Interviewer: The target is a hemerythrin family protein from a Rhodospirillales bacterium, with the sequence MNGGVVDWTPDLSVGVPNLDADHKKLVELLNRVFVAAYAGVEEEVLAGVLAELAAYTKDHFTREEAHLAQRFYPDLPAHKAEHDRLVAELAQISRRAIDERQEGMSADVSEFLRRWLVDHILDRDRAYAEYLKSL

The starting minibinder is SEEVVRRIAREIFAPMTYEELGRVRNILPRAMKELKARKRRRARRGATPEERRADEEEEMVLRIVARAQSEFRDRKLAEMRAR

In silico complex, binder last:
């Protein structure tokens, strides 16, 4: 991953077109947060992008959880717990990103945002993708 | 990648008015100045690899954003003059 922005790669695919489309949109929204924050846009603009990311994240997690429930994914409770944690973490880091906008984004805030989505996909979502292939 | 940053910057700026683009233009030199001051402070104490990467990332984004802002501002000005 270079420059802190996330590039979509085939490694991020879970094999379900609608969920892959959601993940691509999430990557796009995350990258928009990075660019807006680094560009020093007005607080309202950055807060709007962060709100859009948060709303899409919740909607995506709901769709993903429903998809897995319909297919009896055994580890769904743990997966949902991870989703709830990610939503809470995004809310906290969003406040920091806005507060740090005019001073430059700290290395740990930028590293957290970059890894927030990708690590979930590569770890937890890949696990369910393997389950879905076995059906 | 730089291409992803460029596309996103263009998407952020495309709906902005000439006035809104002017406000972003006024912010960008301050952001660059603050970045350079931060890089100097970190260099004096020995920047970590993570800090260097983050500063280089921000610098790349700011350069691309500044170019995109300038392009859109010039486009808006040209459109206003053609009317």
């Amino acid at each position: 991953m270079n420059g802190g922005v996330v590039d979509w790669t085939p490694d991020l695919s879970v094999g379900v077109p609608n969920l892959d489309a959601d993940h691509k949109k999430l990557v796009e929204l995350l990258n928009r947060v990075f660019v807006a924050a680094y560009a020093g846009v007005e607080e309202e603009v950055l807060a709007g992008v962060l709100a859009e990311l948060a709303a899409y994240t919740k909607d995506h997690f709901t769709r993903e959880e429903a998809h897995l429930a319909q297919r009896f994914y055994p580890d769904l409770p743990a997966h949902k717990a991870e989703h709830d944690r990610l939503v809470a973490e995004l809310a906290q880091i969003s406040r920091r990103a806005i507060d740090e906008r005019q001073e430059g984004m700290s290395a740990d805030v930028s590293e957290f945002l970059r890894r927030w989505l990708v690590d979930h996909i590569l770890d937890r979502d890949r696990a369910y993708a393997e389950y879905l292939k076995s059906l | 990648s730089e291409e992803v940053v460029r596309r996103i910057a263009r998407e952020i700026f495309a709906p902005m008015t000439y006035e809104e683009l002017g406000r972003v233009r006024n912010i960008l030199p301050r952001a660059m100045k603050e970045l350079k001051a931060r890089k100097r402070r970190r260099a004096r104490r020995g920047a970590t690899p993570e800090e260097r990467r983050a500063d280089e990332e921000e610098e790349m984004v700011l350069r691309i954003v500044a170019r995109a802002q300038s392009e859109f501002r010039d486009r808006k000005l040209a459109e206003m003059r053609a009317r």

Designer: All structures and binding effects here are computed, not measured.

Interviewer: The first candidate makes the binder replacements S1N and E11Q. S1 has a backbone hydrogen bond to target D7, while E11 forms a salt bridge with target R32 near the like-charged E28. Verdict?

Designer: Detrimental, by prediction, and no reliable pose emerges. Glutamine removes a possible repulsion but also the salt bridge, which may matter more. The starting design stays the running best.

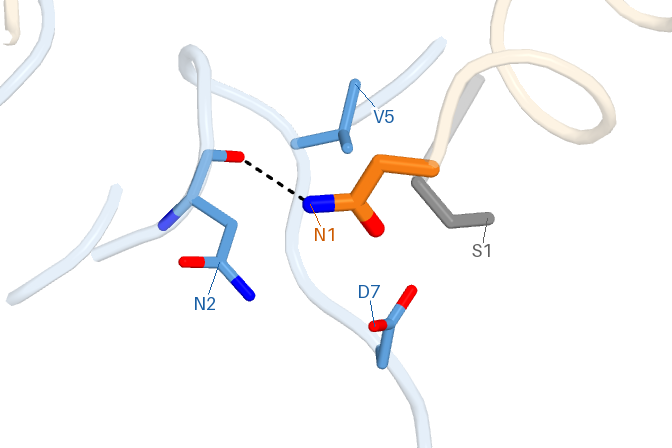
S1N near target N2, V5 and D7, with the old side chain gray, the new one orange and target residues blue. Throughout, dashed lines are the polar contacts of just the one model drawn; the text counts only contacts that most of the models share.

Interviewer: Does E11Y with E58M undermine the running best? E11 pairs with target R32, and E58 rests against target Y38.

Designer: Yes, severely, in the prediction. The placement is too uncertain to show new contacts. Losing the charge opposite R32 may again contribute, though E58M could be responsible too.

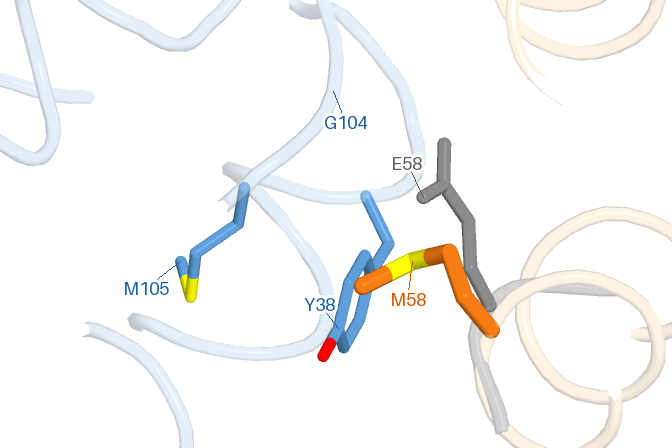
E58M overlaid on the earlier pose, near target Y38, G104 and M105.

Interviewer: Which direction does binding move with I27L and E51P? I27 lies against target G40, and E51 grazes target A107.

Designer: Sharply downward, as modelled, with no dependable pose. Proline lacks the backbone hydrogen a helix needs, so it may disrupt the binder's third helix, but leucine's share is unknown.

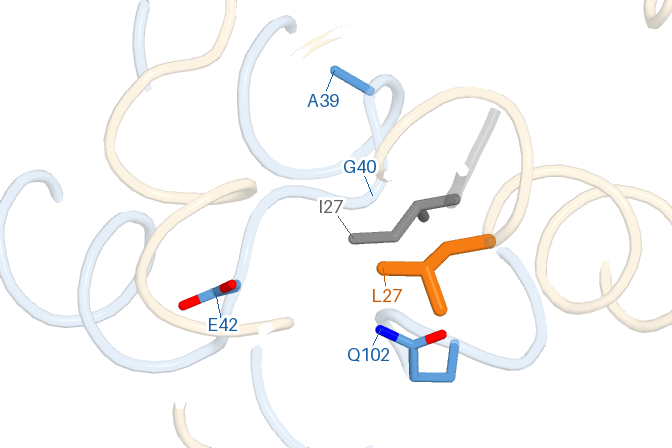
I27L overlaid on the earlier pose, near target A39, G40 and E42.

Interviewer: Next come R7N and I12V. R7 makes a salt bridge with target E28, and I12 sits against target R32, V35 and A36. Your verdict?

Designer: Predicted to be strongly detrimental, with the binder's position unresolved. A charge pair and a methyl group go together, so I can't blame either alone.

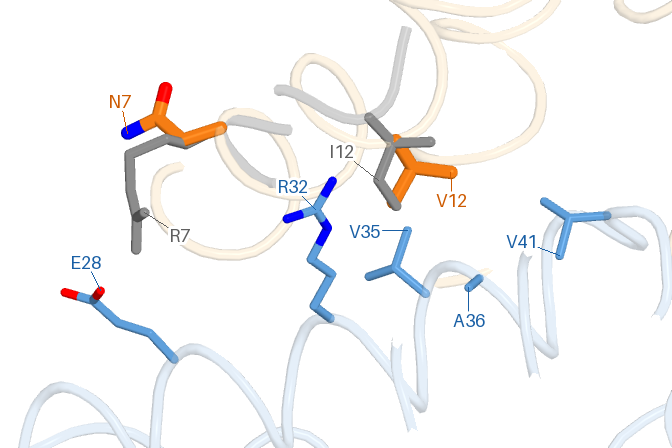
R7N and I12V near target E28, R32, V35 and A36.

Interviewer: Binder V5 meets the target's own V5, and I8 nestles against target N31, R32 and V35. Do V5W and I8H weaken that fit?

Designer: Yes, predicted binding falls, and no pose is trustworthy. Both replacements bring rigid rings, which may crowd the first helix's contact face.

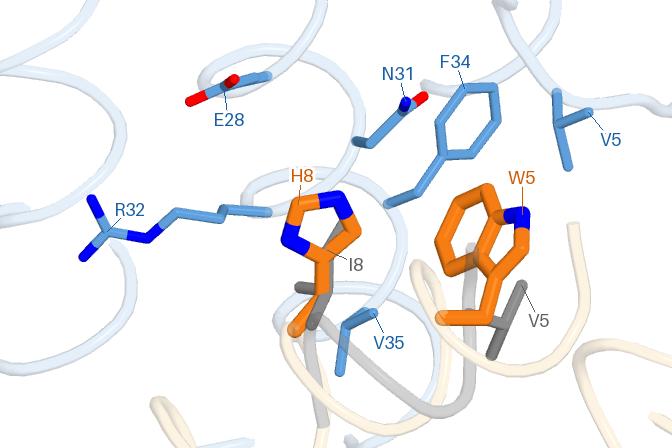
V5W and I8H near target V5, N31, R32 and V35.

Interviewer: Where does binding go with L28I and R38S? L28 touches target A39, and R38 hydrogen-bonds to the backbone of target E103.

Designer: Far downward in the prediction, without a settled pose. Serine probably can't reach that backbone, and isoleucine's earlier branch may fit A39 less well. The starting design still stands.

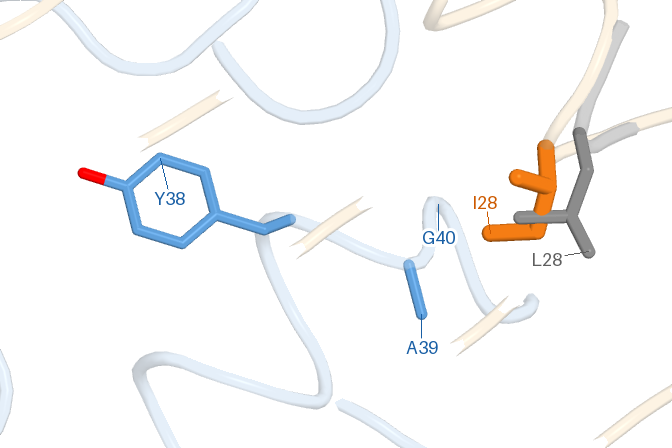
L28I overlaid on the earlier pose, near target Y38, A39 and G40.

Interviewer: V4 only brushes target D7 and N31, and A31 has no lasting target contact. What's the verdict on V4T with A31K?

Designer: Beneficial, as computed, and this becomes the running best. T4 hydrogen-bonds to target D7 and leans on target V5, while K31 skims target A37, Y38, G40 and E103. Binder F13 and V61 also pick up target A39 and F34, respectively. Threonine keeps valine's shape and adds a hydroxyl, which plausibly suits an aspartate neighbour, though lysine may help too.

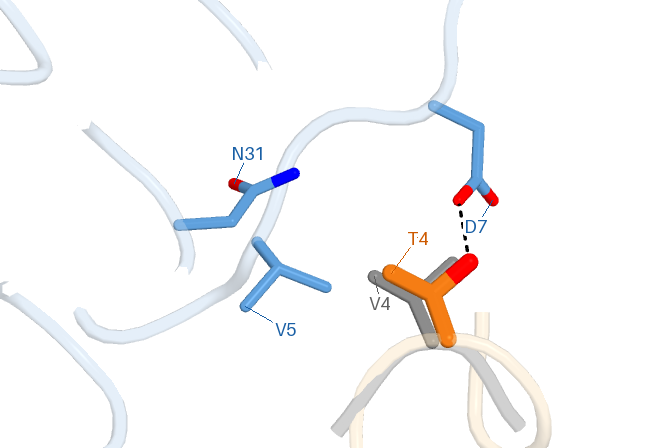
V4T near target V5, D7 and N31.

Interviewer: Do R7K and I12E undercut that design? R7 pairs with target E28, and I12 now covers target V35 and A36.

Designer: Yes, the predicted loss is large, and the pose is uncertain. Lysine keeps the positive charge, so I suspect the glutamate, which would be costly to bury against nonpolar residues.

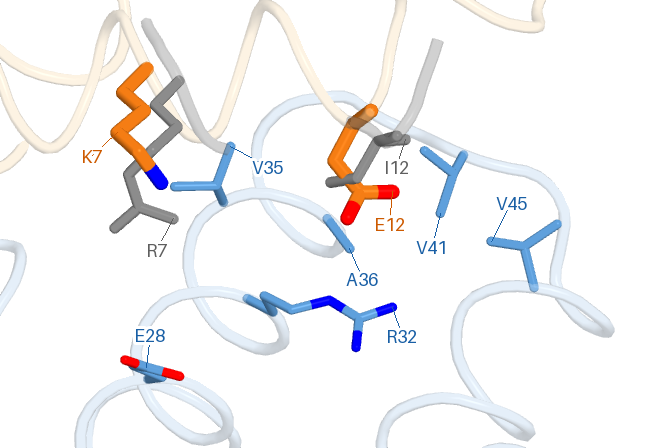
R7K and I12E near target E28, R32, V35 and A36.

Interviewer: Which way does binding shift with I8Y and E57Q? I8 contacts target N31, R32 and V35, while E57 now just grazes target M1 and G4.

Designer: The prediction drops steeply, with no credible pose. This is another ring at position 8, suggesting limited room there, but E57Q clouds that reading.

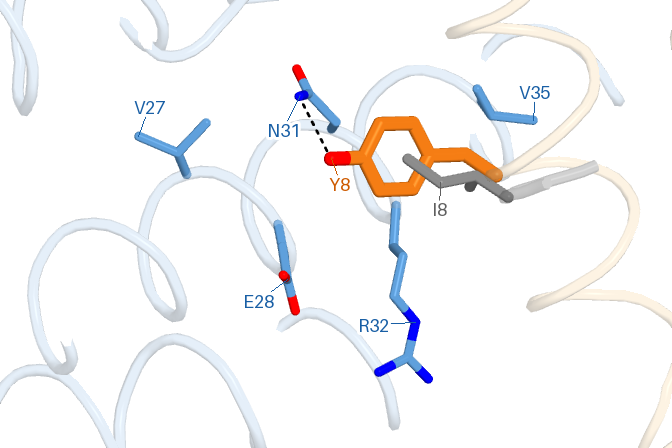
I8Y near target E28, N31, R32 and V35.

Interviewer: And the verdict on E57Q with V65F? E57 has those light contacts, and V65 sits against target A39.

Designer: Heavily detrimental, by prediction, again without a firm placement. Phenylalanine may be too large here. However, both this candidate and the previous one contain E57Q, so the lost charge could also explain both.

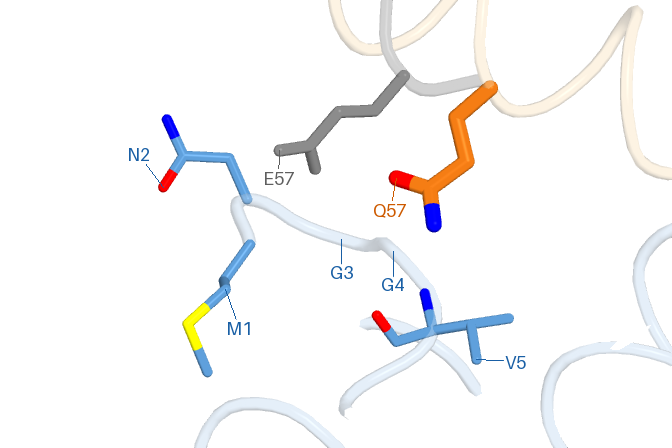
E57Q near target M1, G3, G4 and V5.

Interviewer: Binder V5 contacts target V5, and R30 lightly touches target E103. Do V5T and R30Q set the running best back?

Designer: No, this candidate is predicted to keep pace, though it isn't carried forward. T5 only brushes target V5 and V35, and Q30 has no consistent contact. Threonine's similar size and R30's marginal role may explain the tolerance.

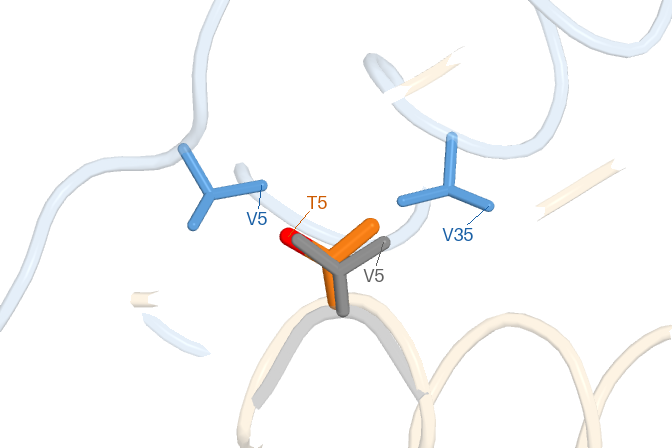
V5T near target V5 and V35.

Interviewer: How does binding move with I8T and I12V? I8 lies against target N31, R32 and V35, and I12 against target V35 and A36.

Designer: Upward, as modelled, giving a new running best. T8 keeps the same partners, and V12 adds target R32. Binder M16 and E20 now reach target V45, although R7 loses its salt bridge and V61 loses target F34. Smaller side chains may let the helix settle closer. I12V also appeared in the candidate with R7N, so its effect seems to depend on the surrounding residues.

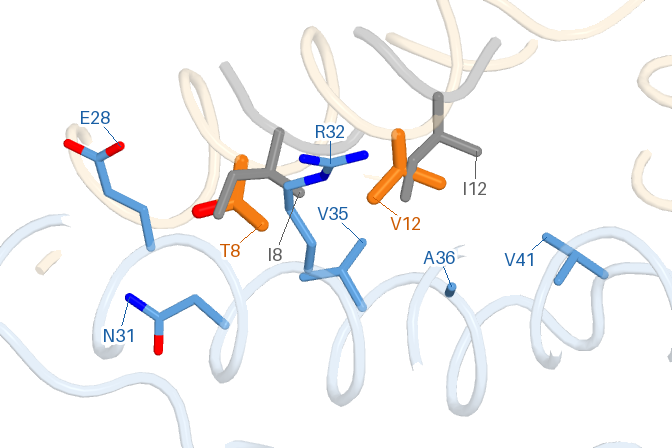
I8T and I12V near target N31, R32, V35 and A36.

Interviewer: I27 rests on target G40, and V61 on target Y38. Verdict on I27H with V61L?

Designer: Beneficial in the prediction, and both enter the running best. H27 hydrogen-bonds to the backbone of target Y38 and lies over target A39 and G40. L61 spans target F34 and Y38. Histidine offers a polar partner for exposed backbone, and leucine has more reach toward the aromatic rings, so either could account for the gain.

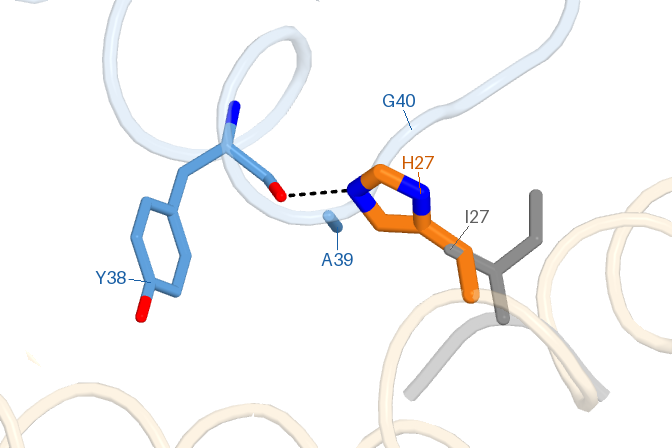
I27H near target Y38, A39 and G40.

Interviewer: Do V12F and L61A undermine it? V12 meets target R32, V35 and A36, and L61 meets target F34 and Y38.

Designer: Yes, computed binding declines. F12 extends to target V41 and V45, but binder M16 loses both. A61 keeps target Y38 and gains G3, yet gives up F34. The ring may simply displace a useful neighbour, while alanine seems too short to bridge the aromatics.

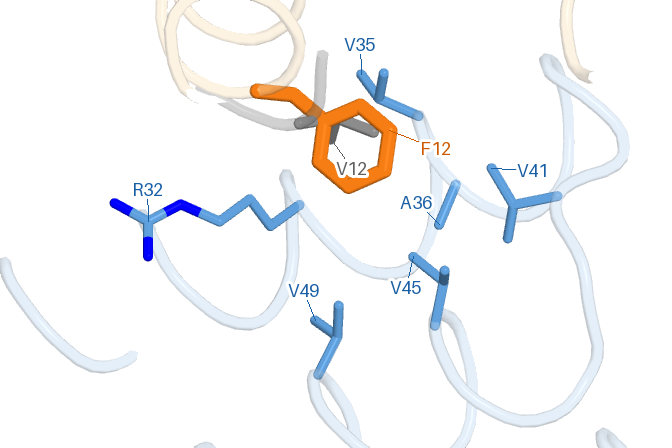
V12F near target V35, A36, V41 and V45.

Interviewer: E20 touches target V45 near the like-charged E42, and V24 touches target G40 and V41. Which direction with E20D and V24T?

Designer: Predicted binding stays about flat, so the running best is unchanged. T24 keeps valine's contacts, probably through its similar shape. D20 only skims V45, and binder R23 loses its salt bridge with E42. Easing the repulsion might offset those losses.

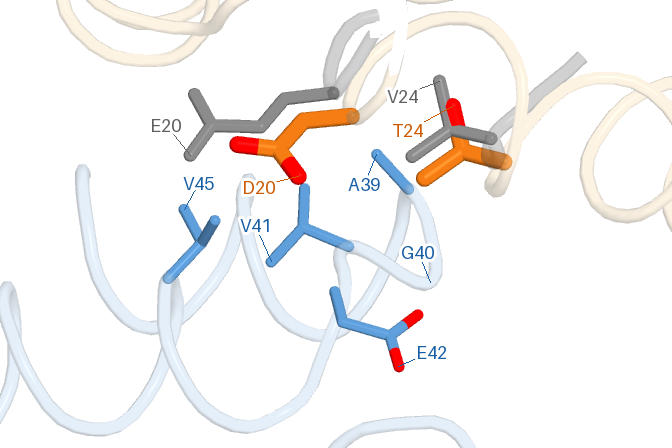
E20D and V24T near target G40, V41, E42 and V45.

Interviewer: Binder V5 sits against target V5, and V12 against target R32, V35 and A36. What verdict do V5A and V12T get?

Designer: Detrimental, as predicted, and neither is kept. A5 hardly reaches its partner, and T12 loses R32. Binder H27 also loses its hydrogen bond, and L28 its contact with target A39. Less nonpolar surface on the first helix may shift the whole binder.

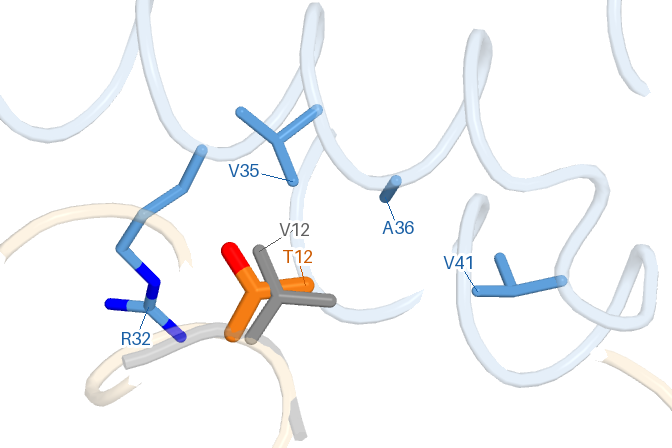
V12T near target R32, V35, A36 and V41.

Interviewer: Which design is best overall?

Designer: The one carrying V4T, I8T, I12V, I27H, A31K and V61L. It has a confidently modelled interface and is predicted to bind far better than the start. Its sequence is SEETVRRTAREVFAPMTYEELGRVRNHLPRKMKELKARKRRRARRGATPEERRADEEEEMLLRIVARAQSEFRDRKLAEMRAR

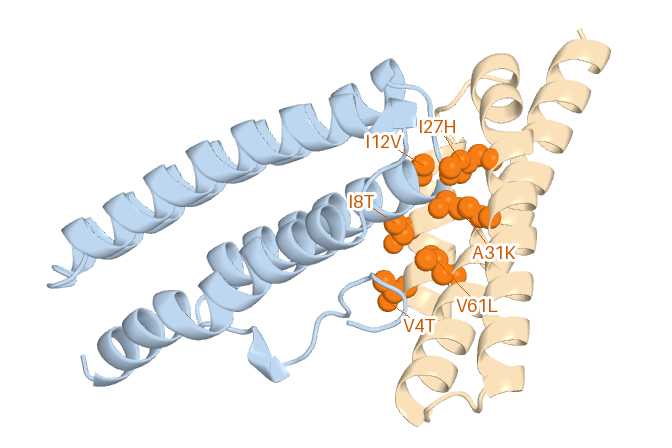
The final complex, with the target pale blue, the binder pale orange and side chains that differ from the start as orange spheres.

Interviewer: What does this target want from a binder?

Designer: The predictions favor compact side chains along the binder's first helix. Threonine at 4 hydrogen-bonds to target D7, and a valine-sized residue at 5 meets target V5. Threonine at 8 and valine at 12 fit the target helix from N31 to A36.

Binder F13, M16, V24 and L28 supply nonpolar cover for target A39, G40, V41 and V45, with R23 pairing with target E42. Histidine at 27 gives the backbone of target Y38 a hydrogen-bond partner. Leucine at 61 reaches target F34 and Y38, and binder K31, E58 and L62 also gather around that tyrosine.

The predictions disfavor rings at 5, 8, 12 or 65, acidic or polar residues at 12, alanine at 5 or 61, proline in the third helix, and removing the charge at 11 or 57. Since every candidate pairs its replacements, these preferences remain inferences.